Designing a nanobody against a bacterial DUF3024 domain-containing protein

Target sequence: MALSEFEIKKCEKEIEDFMKLRRPPAHIRNKLDLGYRIDGQSVEIFEIRPQWRDPSKNMETPVAKATFVKTQGCWKVFWQRADLKWHGYEPAPKVKSFKDFLKIVAEDKHACFFG

Starting nanobody, numbered sequentially along the chain: EVQLVESGGGLVQPGGSLRLSCAASGRTLSSFVMAWYRQAPGKGRELVAGIRRSGRTYYADSVKGRFTISRDNAKNTLYLQMNSLRPEDTAVYYCAAGSSALRFPLAFEEGVMEYWGQGTLVTVSS

Folding the sequences together gives this model.
Amino acid sequence: MALSEFEIKKCEKEIEDFMKLRRPPAHIRNKLDLGYRIDGQSVEIFEIRPQWRDPSKNMETPVAKATFVKTQGCWKVFWQRADLKWHGYEPAPKVKSFKDFLKIVAEDKHACFFG
Amino acid sequence: EVQLVESGGGLVQPGGSLRLSCAASGRTLSSFVMAWYRQAPGKGRELVAGIRRSGRTYYADSVKGRFTISRDNAKNTLYLQMNSLRPEDTAVYYCAAGSSALRFPLAFEEGVMEYWGQGTLVTVSS
Repeated sequence: MALSEFEIKKCEKEIEDFMKLRRPPAHIRNKLDLGYRIDGQSVEIFEIRPQWRDPSKNMETPVAKATFVKTQGCWKVFWQRADLKWHGYEPAPKVKSFKDFLKIVAEDKHACFFG
Repeated sequence: EVQLVESGGGLVQPGGSLRLSCAASGRTLSSFVMAWYRQAPGKGRELVAGIRRSGRTYYADSVKGRFTISRDNAKNTLYLQMNSLRPEDTAVYYCAAGSSALRFPLAFEEGVMEYWGQGTLVTVSS
């Protein structure tokens, strides 16, 4: 079940504040940037960089995902491992708020999201 | 804003030790990636050691086993313990910090670092 329009707006505000602090400096962004998308019940954070075969096109490398579970009122937290699959984030597999997810990603205490 | 001030540089004989400090003011360093860079006379600035938000560390091959980077978040201070110093370690040492959420090794790219200290000179000579 998709996020409501209100839920989307709230997530957008919170993740835009995160991006303001965490995106690379502007002069680097043509080589490497950070982005997000809201898709259904999920918000994904990813790296953006030019494709080496065609630098006019970008590629996205997943970093983190939060999936809202409406029946439980919480967010499941995922990270992408070397097998290129989403895995539950064992130190905190669920959080109560989207802000808590963003704090976990920014702190990266276990080097799962950014190494 | 963040201000970084290095100290602890000086003249030391080969084989000696020094401990560099980088005191930060303005903002808490716990949410930054931090690193030490150095610049020898007539050379470009190079990464020496880095520490991620998680506390995981990186060292250039030329200093691995001799240098130790550490951070004390309570004192808002970054350290570089330099042992077994060689004349090749002579340089101005710079402390740097960045807030960007980037993966290693990109997090330690010079161009990503937002805040820089003024540098402290280390001279290793007999």

All structures and binding effects described here were predicted by computation, not measured.

1. With Ser99→Thr in the binder's CDR3, the predicted interface was likely worse than that of the starting design, which remained the baseline. Ser99 had hydrogen-bonded to the backbone of target Leu21 and, through its own backbone, to target Arg22. Threonine keeps the hydroxyl and adds a methyl group, but the variant could not be placed reliably, so its contacts offered no explanation.

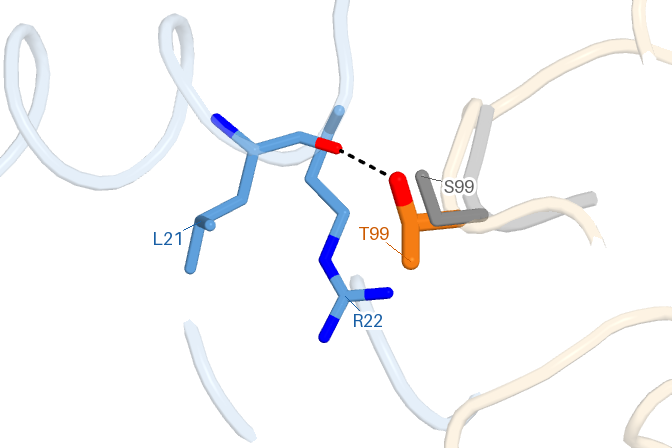
Ser99→Thr beside target Leu21 and Arg22, with the old side chain gray, the new one orange and target residues blue. In every panel, a dashed line is a polar contact in that particular model; the description keeps to bonds found in a majority of the models.

2. With Ser99→Trp in place, the binder appeared to underperform the baseline in the predictions, and the mutation was dropped. Tryptophan replaced a small hydroxyl-bearing side chain with a bulky ring system next to target Leu21 and Arg22. Crowding was plausible, although no trustworthy model of the complex emerged to show it.

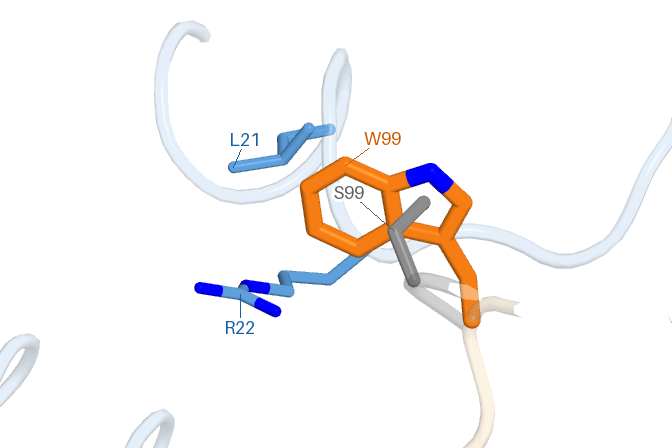
Ser99→Trp laid onto the baseline's pose, near target Leu21 and Arg22.

3. Ser99→Thr, Ser100→Gly and Leu102→Phe, all in CDR3, together weakened predicted binding and were not kept. Binder Ser100 had hydrogen-bonded to the backbone of target Arg23, while Leu102 lay against target Pro24 and Leu32. Glycine can loosen a loop and phenylalanine needs more room, but the variant's placement was uncertain and no single mutation could be blamed.

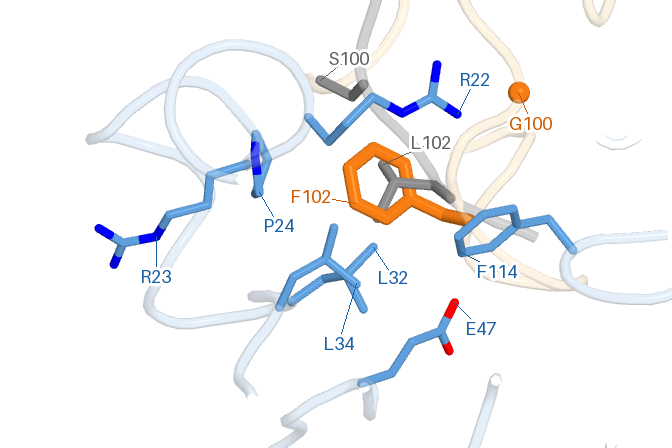
Leu102→Phe and Ser100→Gly, with target residues including Arg23, Pro24 and Leu32.

4. The sequence containing Ala101→Leu in CDR3 was predicted to bind the target more tightly and became the baseline. Alanine had touched target Arg22 and Phe114 and shared a backbone-to-backbone hydrogen bond with Arg22. Leucine kept all of this and also reached target Phe18 and Ala106, which suggested that it filled a largely hydrophobic hollow too big for a methyl group. Elsewhere, binder Ser99 settled against target Leu21, and binder Arg103 lost a hydrogen bond to the backbone of target Pro62.

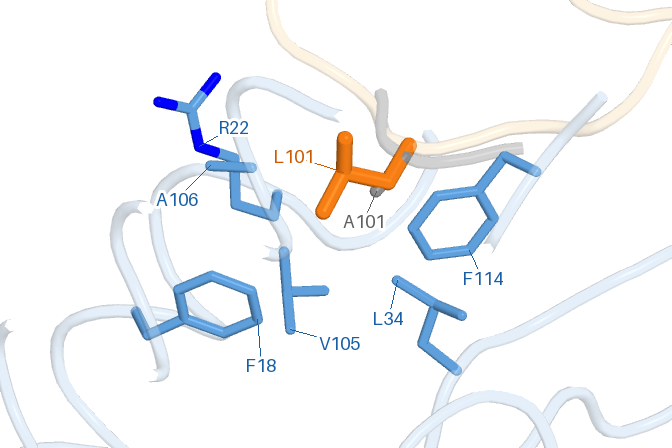
Ala101→Leu among target Phe18, Arg22, Ala106 and Phe114.

5. I'd call the pairing of Ser31→Tyr in CDR1 and Ser54→Asp in CDR2 a predicted loser for binding, and the baseline stood. Tyr31 kept the backbone hydrogen bond to target Arg22 and leaned on that residue, but gave up serine's side-chain bond to it and a contact with target Glu107. Asp54, like serine, only grazed target Asp108, Lys109 and Ala111. Either the lost contacts or an acid near target Asp108 might have been responsible.

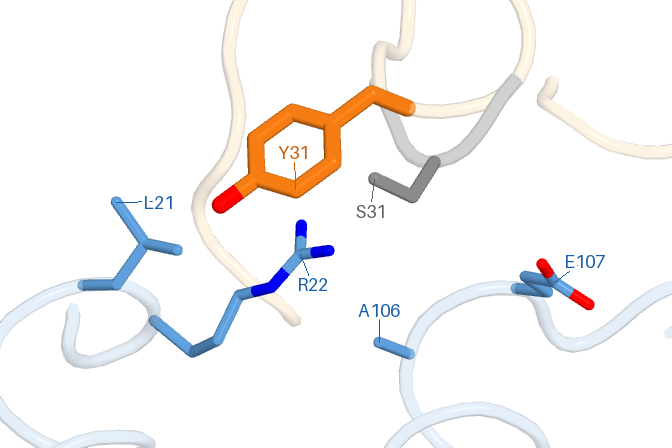
Ser31→Tyr near target Arg22 and Glu107.

6. For Arg53→Ile in CDR2, the computed interface was likely better than the baseline's, and the mutation was carried forward. Arginine had hydrogen-bonded to the backbone of target Ala106, but it also held a positive charge close to target Arg22. Isoleucine kept only the packing against target Glu107, so relief of repulsion probably outweighed the lost bond. Binder Arg52 and Arg56 also gained hydrogen bonds to the backbones of target Phe114 and Gly115, respectively, while binder Ser31 lost its side-chain bond to target Arg22.

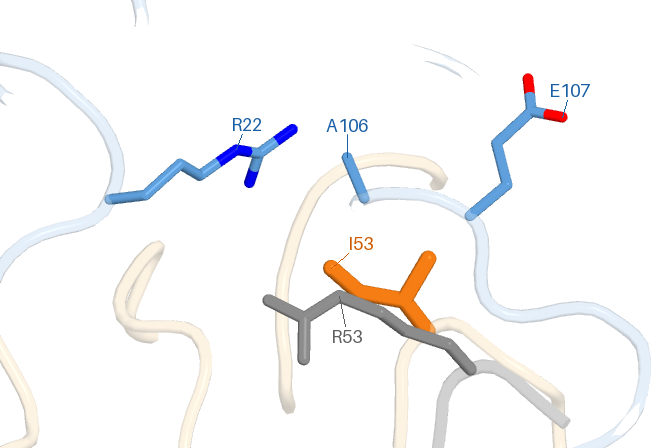
Arg53→Ile beside target Arg22, Ala106 and Glu107.

7. With Ser99→Thr and Arg103→Ser in CDR3, the binder appeared to match the baseline in predicted binding, and the pair was not adopted. This time Thr99 reproduced serine's contacts. Ser103 gave up arginine's salt bridge to target Glu47, its packing against target Glu47 and Phe114, and its bond to the backbone of target Phe113. It instead hydrogen-bonded to Glu47 through both side chain and backbone, which may have compensated.

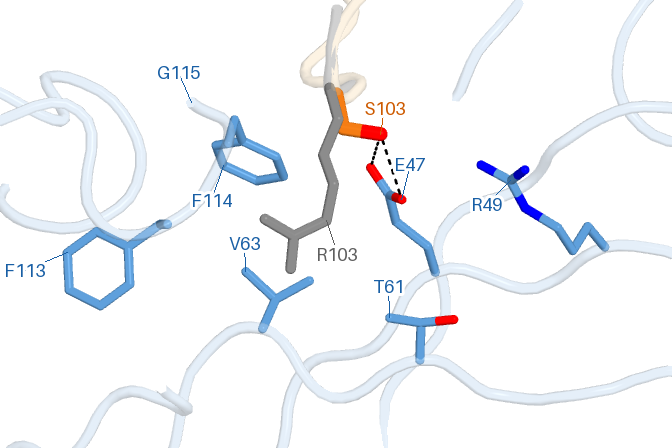
Arg103→Ser with target Glu47, Phe113 and Phe114.

8. Arg27→Asp in CDR1, Arg56→Asn in CDR2 and Leu101→Ala in CDR3 together weakened modelled binding and were discarded. Asp27 made no lasting contact where arginine had brushed target Leu21, and Asn56 lost the hydrogen bond to target Gly115, although binder Ser54 gained one. Binder Arg103 also lost its salt bridge. Ala101 no longer reached target Phe18 or Ala106, and step 4 made this reversal a likely contributor.

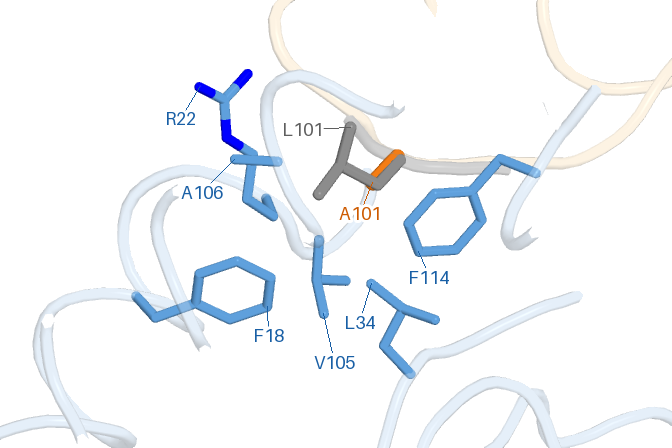
Leu101→Ala among target Phe18, Arg22, Ala106 and Phe114.

9. The sequence containing the CDR3 mutations Ser99→Tyr, Arg103→Leu and Gly111→Tyr was predicted to bind far more loosely and was set aside. It had no dependable bound arrangement. Leucine could not offer target Glu47 a polar side chain, and tyrosines may have been too large beside target Leu21 or where the backbone of Gly111 had bonded to target His27. These possibilities could not be separated.

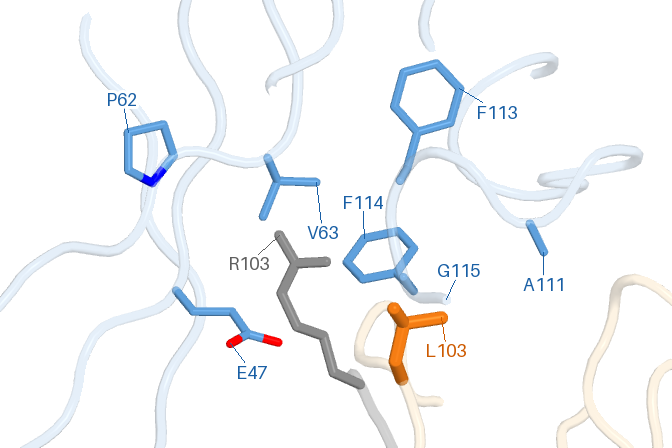
Arg103→Leu laid onto the baseline's pose, near target Glu47, Phe113 and Phe114.

10. I'd call Ser31→Ile in CDR1 with Arg103→Ser in CDR3 a predicted winner, and both entered the baseline. Ile31 retained the backbone hydrogen bond to target Arg22, and Ser103 again traded the salt bridge with target Glu47 for hydrogen bonds. Binder Tyr58 replaced Arg56 in bonding to the backbone of target Gly115, and binder Ser100 gained contact with target Pro24. Comparison with step 7 hinted at a benefit from isoleucine, but it was not isolated and made no new contact.

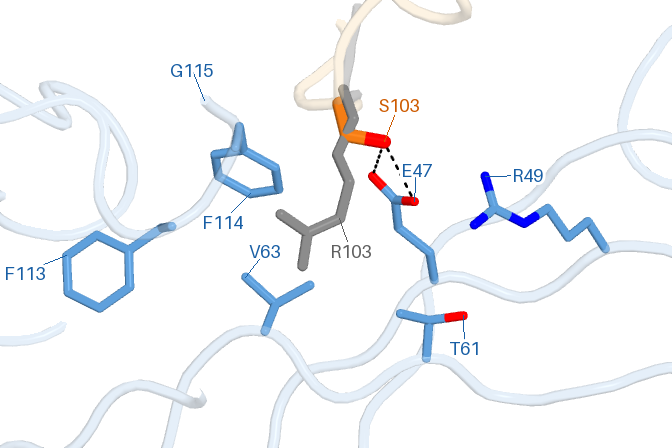
Arg103→Ser near target Glu47, Arg49 and Phe114.

11. For Ser54→His in CDR2 with Glu114→Gln in CDR3, the predicted interface was likely far worse than that of the baseline, which was retained. Both original residues were peripheral: Ser54 skimmed target Glu107, Asp108 and Lys109, and Glu114 skimmed target Pro25. Such light contacts did not explain so large a loss, and the variant could not be positioned with confidence.

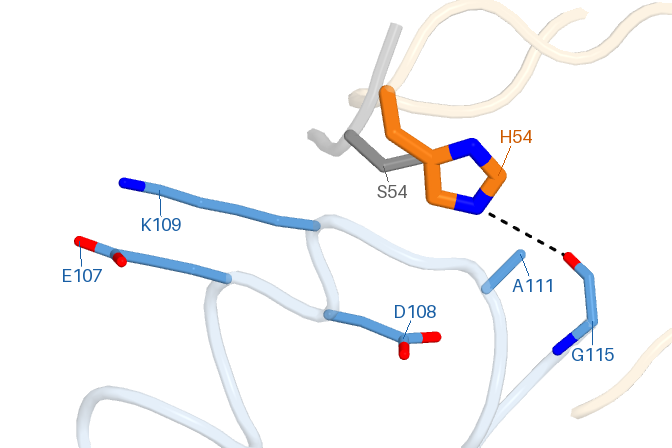
Ser54→His beside target Glu107, Asp108, Lys109 and Ala111.

12. With Tyr58→Gly in CDR2 and Pro105→Arg in CDR3, the binder appeared to fall far below the baseline in predicted binding, and neither was kept. Glycine removed the side chain that had bonded to the backbone of target Gly115. Pro105 had no persistent target contact, but its rigid ring may have shaped the loop. Without a reliable structure, both explanations remained guesses.

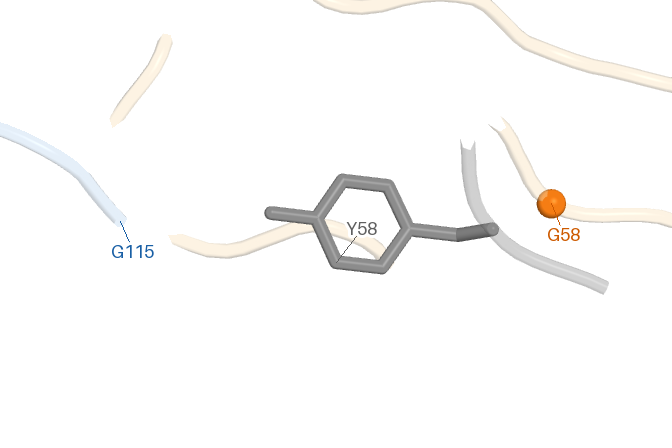
Tyr58→Gly near target Gly115.

13. Leu102→Val in the binder's CDR3 greatly weakened predicted binding and was rejected. Leucine had rested against target Leu32, whereas the valine variant found no convincing placement. Valine is also hydrophobic, but it is shorter and branches closer to the backbone, so reach and shape probably mattered here.

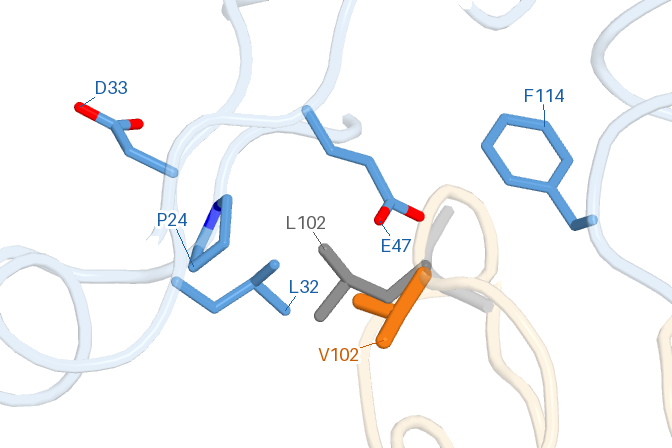
Leu102→Val with target Pro24, Leu32 and Glu47.

14. The sequence containing Ile31→Glu in CDR1 was computed to bind more loosely, so isoleucine stayed. The backbone hydrogen bond to target Arg22 survived, but glutamate formed no salt bridge with that residue, and binder Val112 lost contact with target Ile28. An unpartnered charge may have been costly at this position.

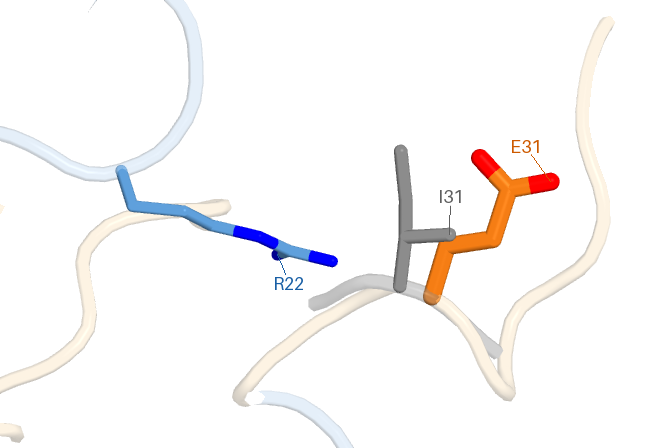
Ile31→Glu beside target Arg22.

15. I'd call the CDR3 pair Ser100→Ala and Leu106→Tyr a winner for predicted binding, and it was carried forward. Ala100 stayed against target Pro24 while giving up serine's hydrogen bond to the backbone of target Arg23. Tyr106 kept leucine's contact with target Leu32 and extended to target Arg49. Aromatic rings often lie favorably against arginine, which could explain the gain, although neither mutation was tested alone.

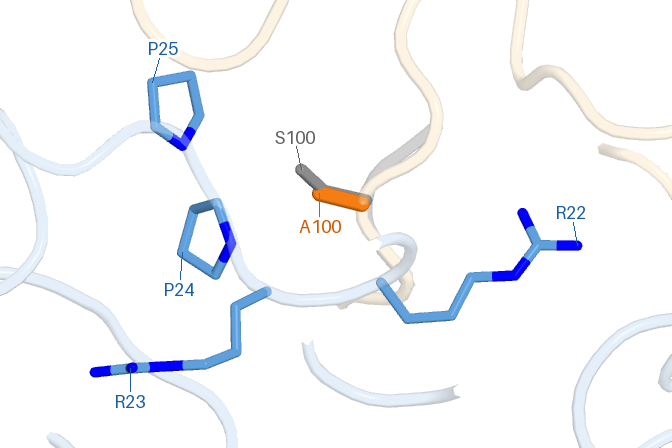
Ser100→Ala near target Arg23 and Pro24.

16. For Leu101→Asn with Ser103→Asp in CDR3, the modelled interface was likely far worse than the baseline's, and both were dropped. No clear binding mode emerged. Judging from the baseline, asparagine would have put a polar amide between target Phe18 and Phe114, while aspartate would have faced the like charge of target Glu47. Either could have been damaging.

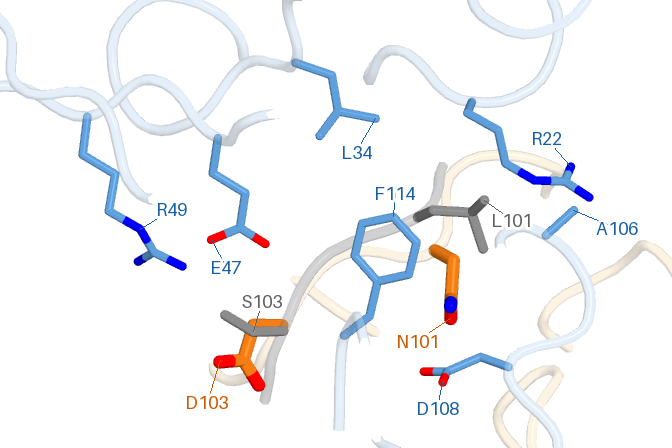
Leu101→Asn and Ser103→Asp among target Arg22, Glu47, Ala106 and Phe114.

17. With Glu114→Gln alone in CDR3, the binder appeared to match the baseline's predicted binding, so the baseline was unchanged. The neutral amide lay against target Pro25, which glutamate had only brushed, and binder Leu102 gained contact with target Glu47, without evident benefit. This pointed to Ser54→His as the likelier cause of the loss in step 11, though the baseline had since changed.

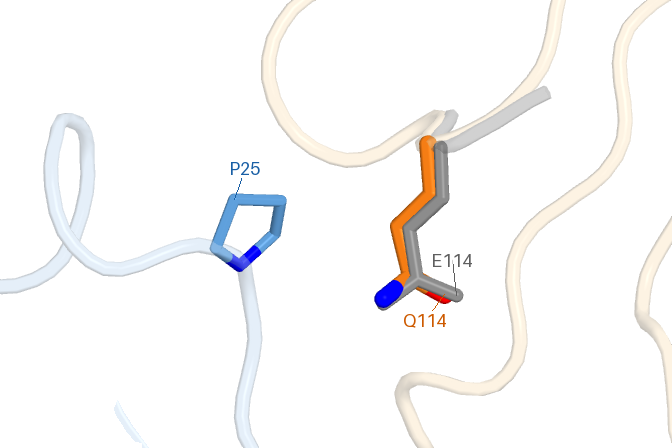
Binder Glu114→Gln beside target Pro25.

18. Arg52→Leu in CDR2, with Ser99→Thr and Glu114→Gln in CDR3, strengthened predicted binding, and all three were kept. Leu52 hardly reached target Phe114 and Gly115, whose backbones arginine had hydrogen-bonded, while Thr99 and Gln114 kept their predecessors' contacts. Binder Ile53 gained packing against target Glu107, and binder Ser54 against target Asp108 and Ala111. CDR2 may therefore have seated more closely, but the credit belonged to the combination.

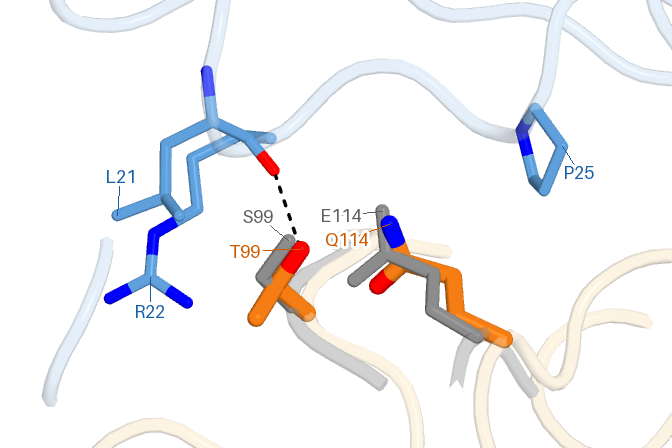
Ser99→Thr and Glu114→Gln with target Leu21, Arg22 and Pro25.

The design from step 18 was the best overall, with a confidently modelled interface and far better predicted binding than the start. It carried Ser31→Ile, Arg52→Leu, Arg53→Ile, Ser99→Thr, Ser100→Ala, Ala101→Leu, Arg103→Ser, Leu106→Tyr and Glu114→Gln.

Final sequence: EVQLVESGGGLVQPGGSLRLSCAASGRTLSIFVMAWYRQAPGKGRELVAGILISGRTYYADSVKGRFTISRDNAKNTLYLQMNSLRPEDTAVYYCAAGTALLSFPYAFEEGVMQYWGQGTLVTVSS

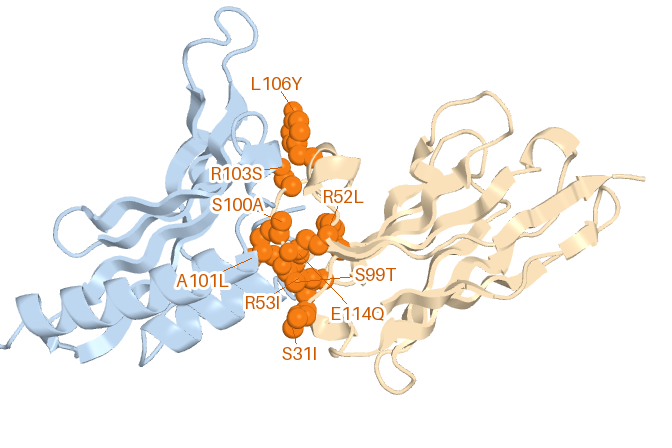
The whole final complex, with the target pale blue, the binder pale orange and side chains that differ from the start as orange spheres.

The predictions favored an interface carried mainly by CDR3, with well-fitted hydrophobic side chains at its center. Binder position 101 suited leucine, which reached target Phe18, Ala106 and Phe114, and position 102 strongly preferred leucine to valine against target Leu32. Position 99 suited a small hydroxyl-bearing residue, with threonine tolerated only in later backgrounds. Position 103 accepted serine or arginine as a polar partner for target Glu47. Alanine at 100 and tyrosine at 106 were favored together, lying against target Pro24 and Arg49, respectively.

Outside CDR3, the predictions favored uncharged isoleucine at binder positions 31 and 53, near target Arg22. The best design also had leucine at 52, a small serine at 54, and Arg56 and Tyr58 bonded to the backbone of target Gly115.

The clearest things to avoid in the binder were tryptophan at 99, valine at 102, glutamate at 31 and arginine at 53. Asparagine at 101, aspartate or leucine at 103, histidine or aspartate at 54, and the loss of Tyr58, Pro105 or Gly111 were disfavored only within combinations, so those warnings were less certain.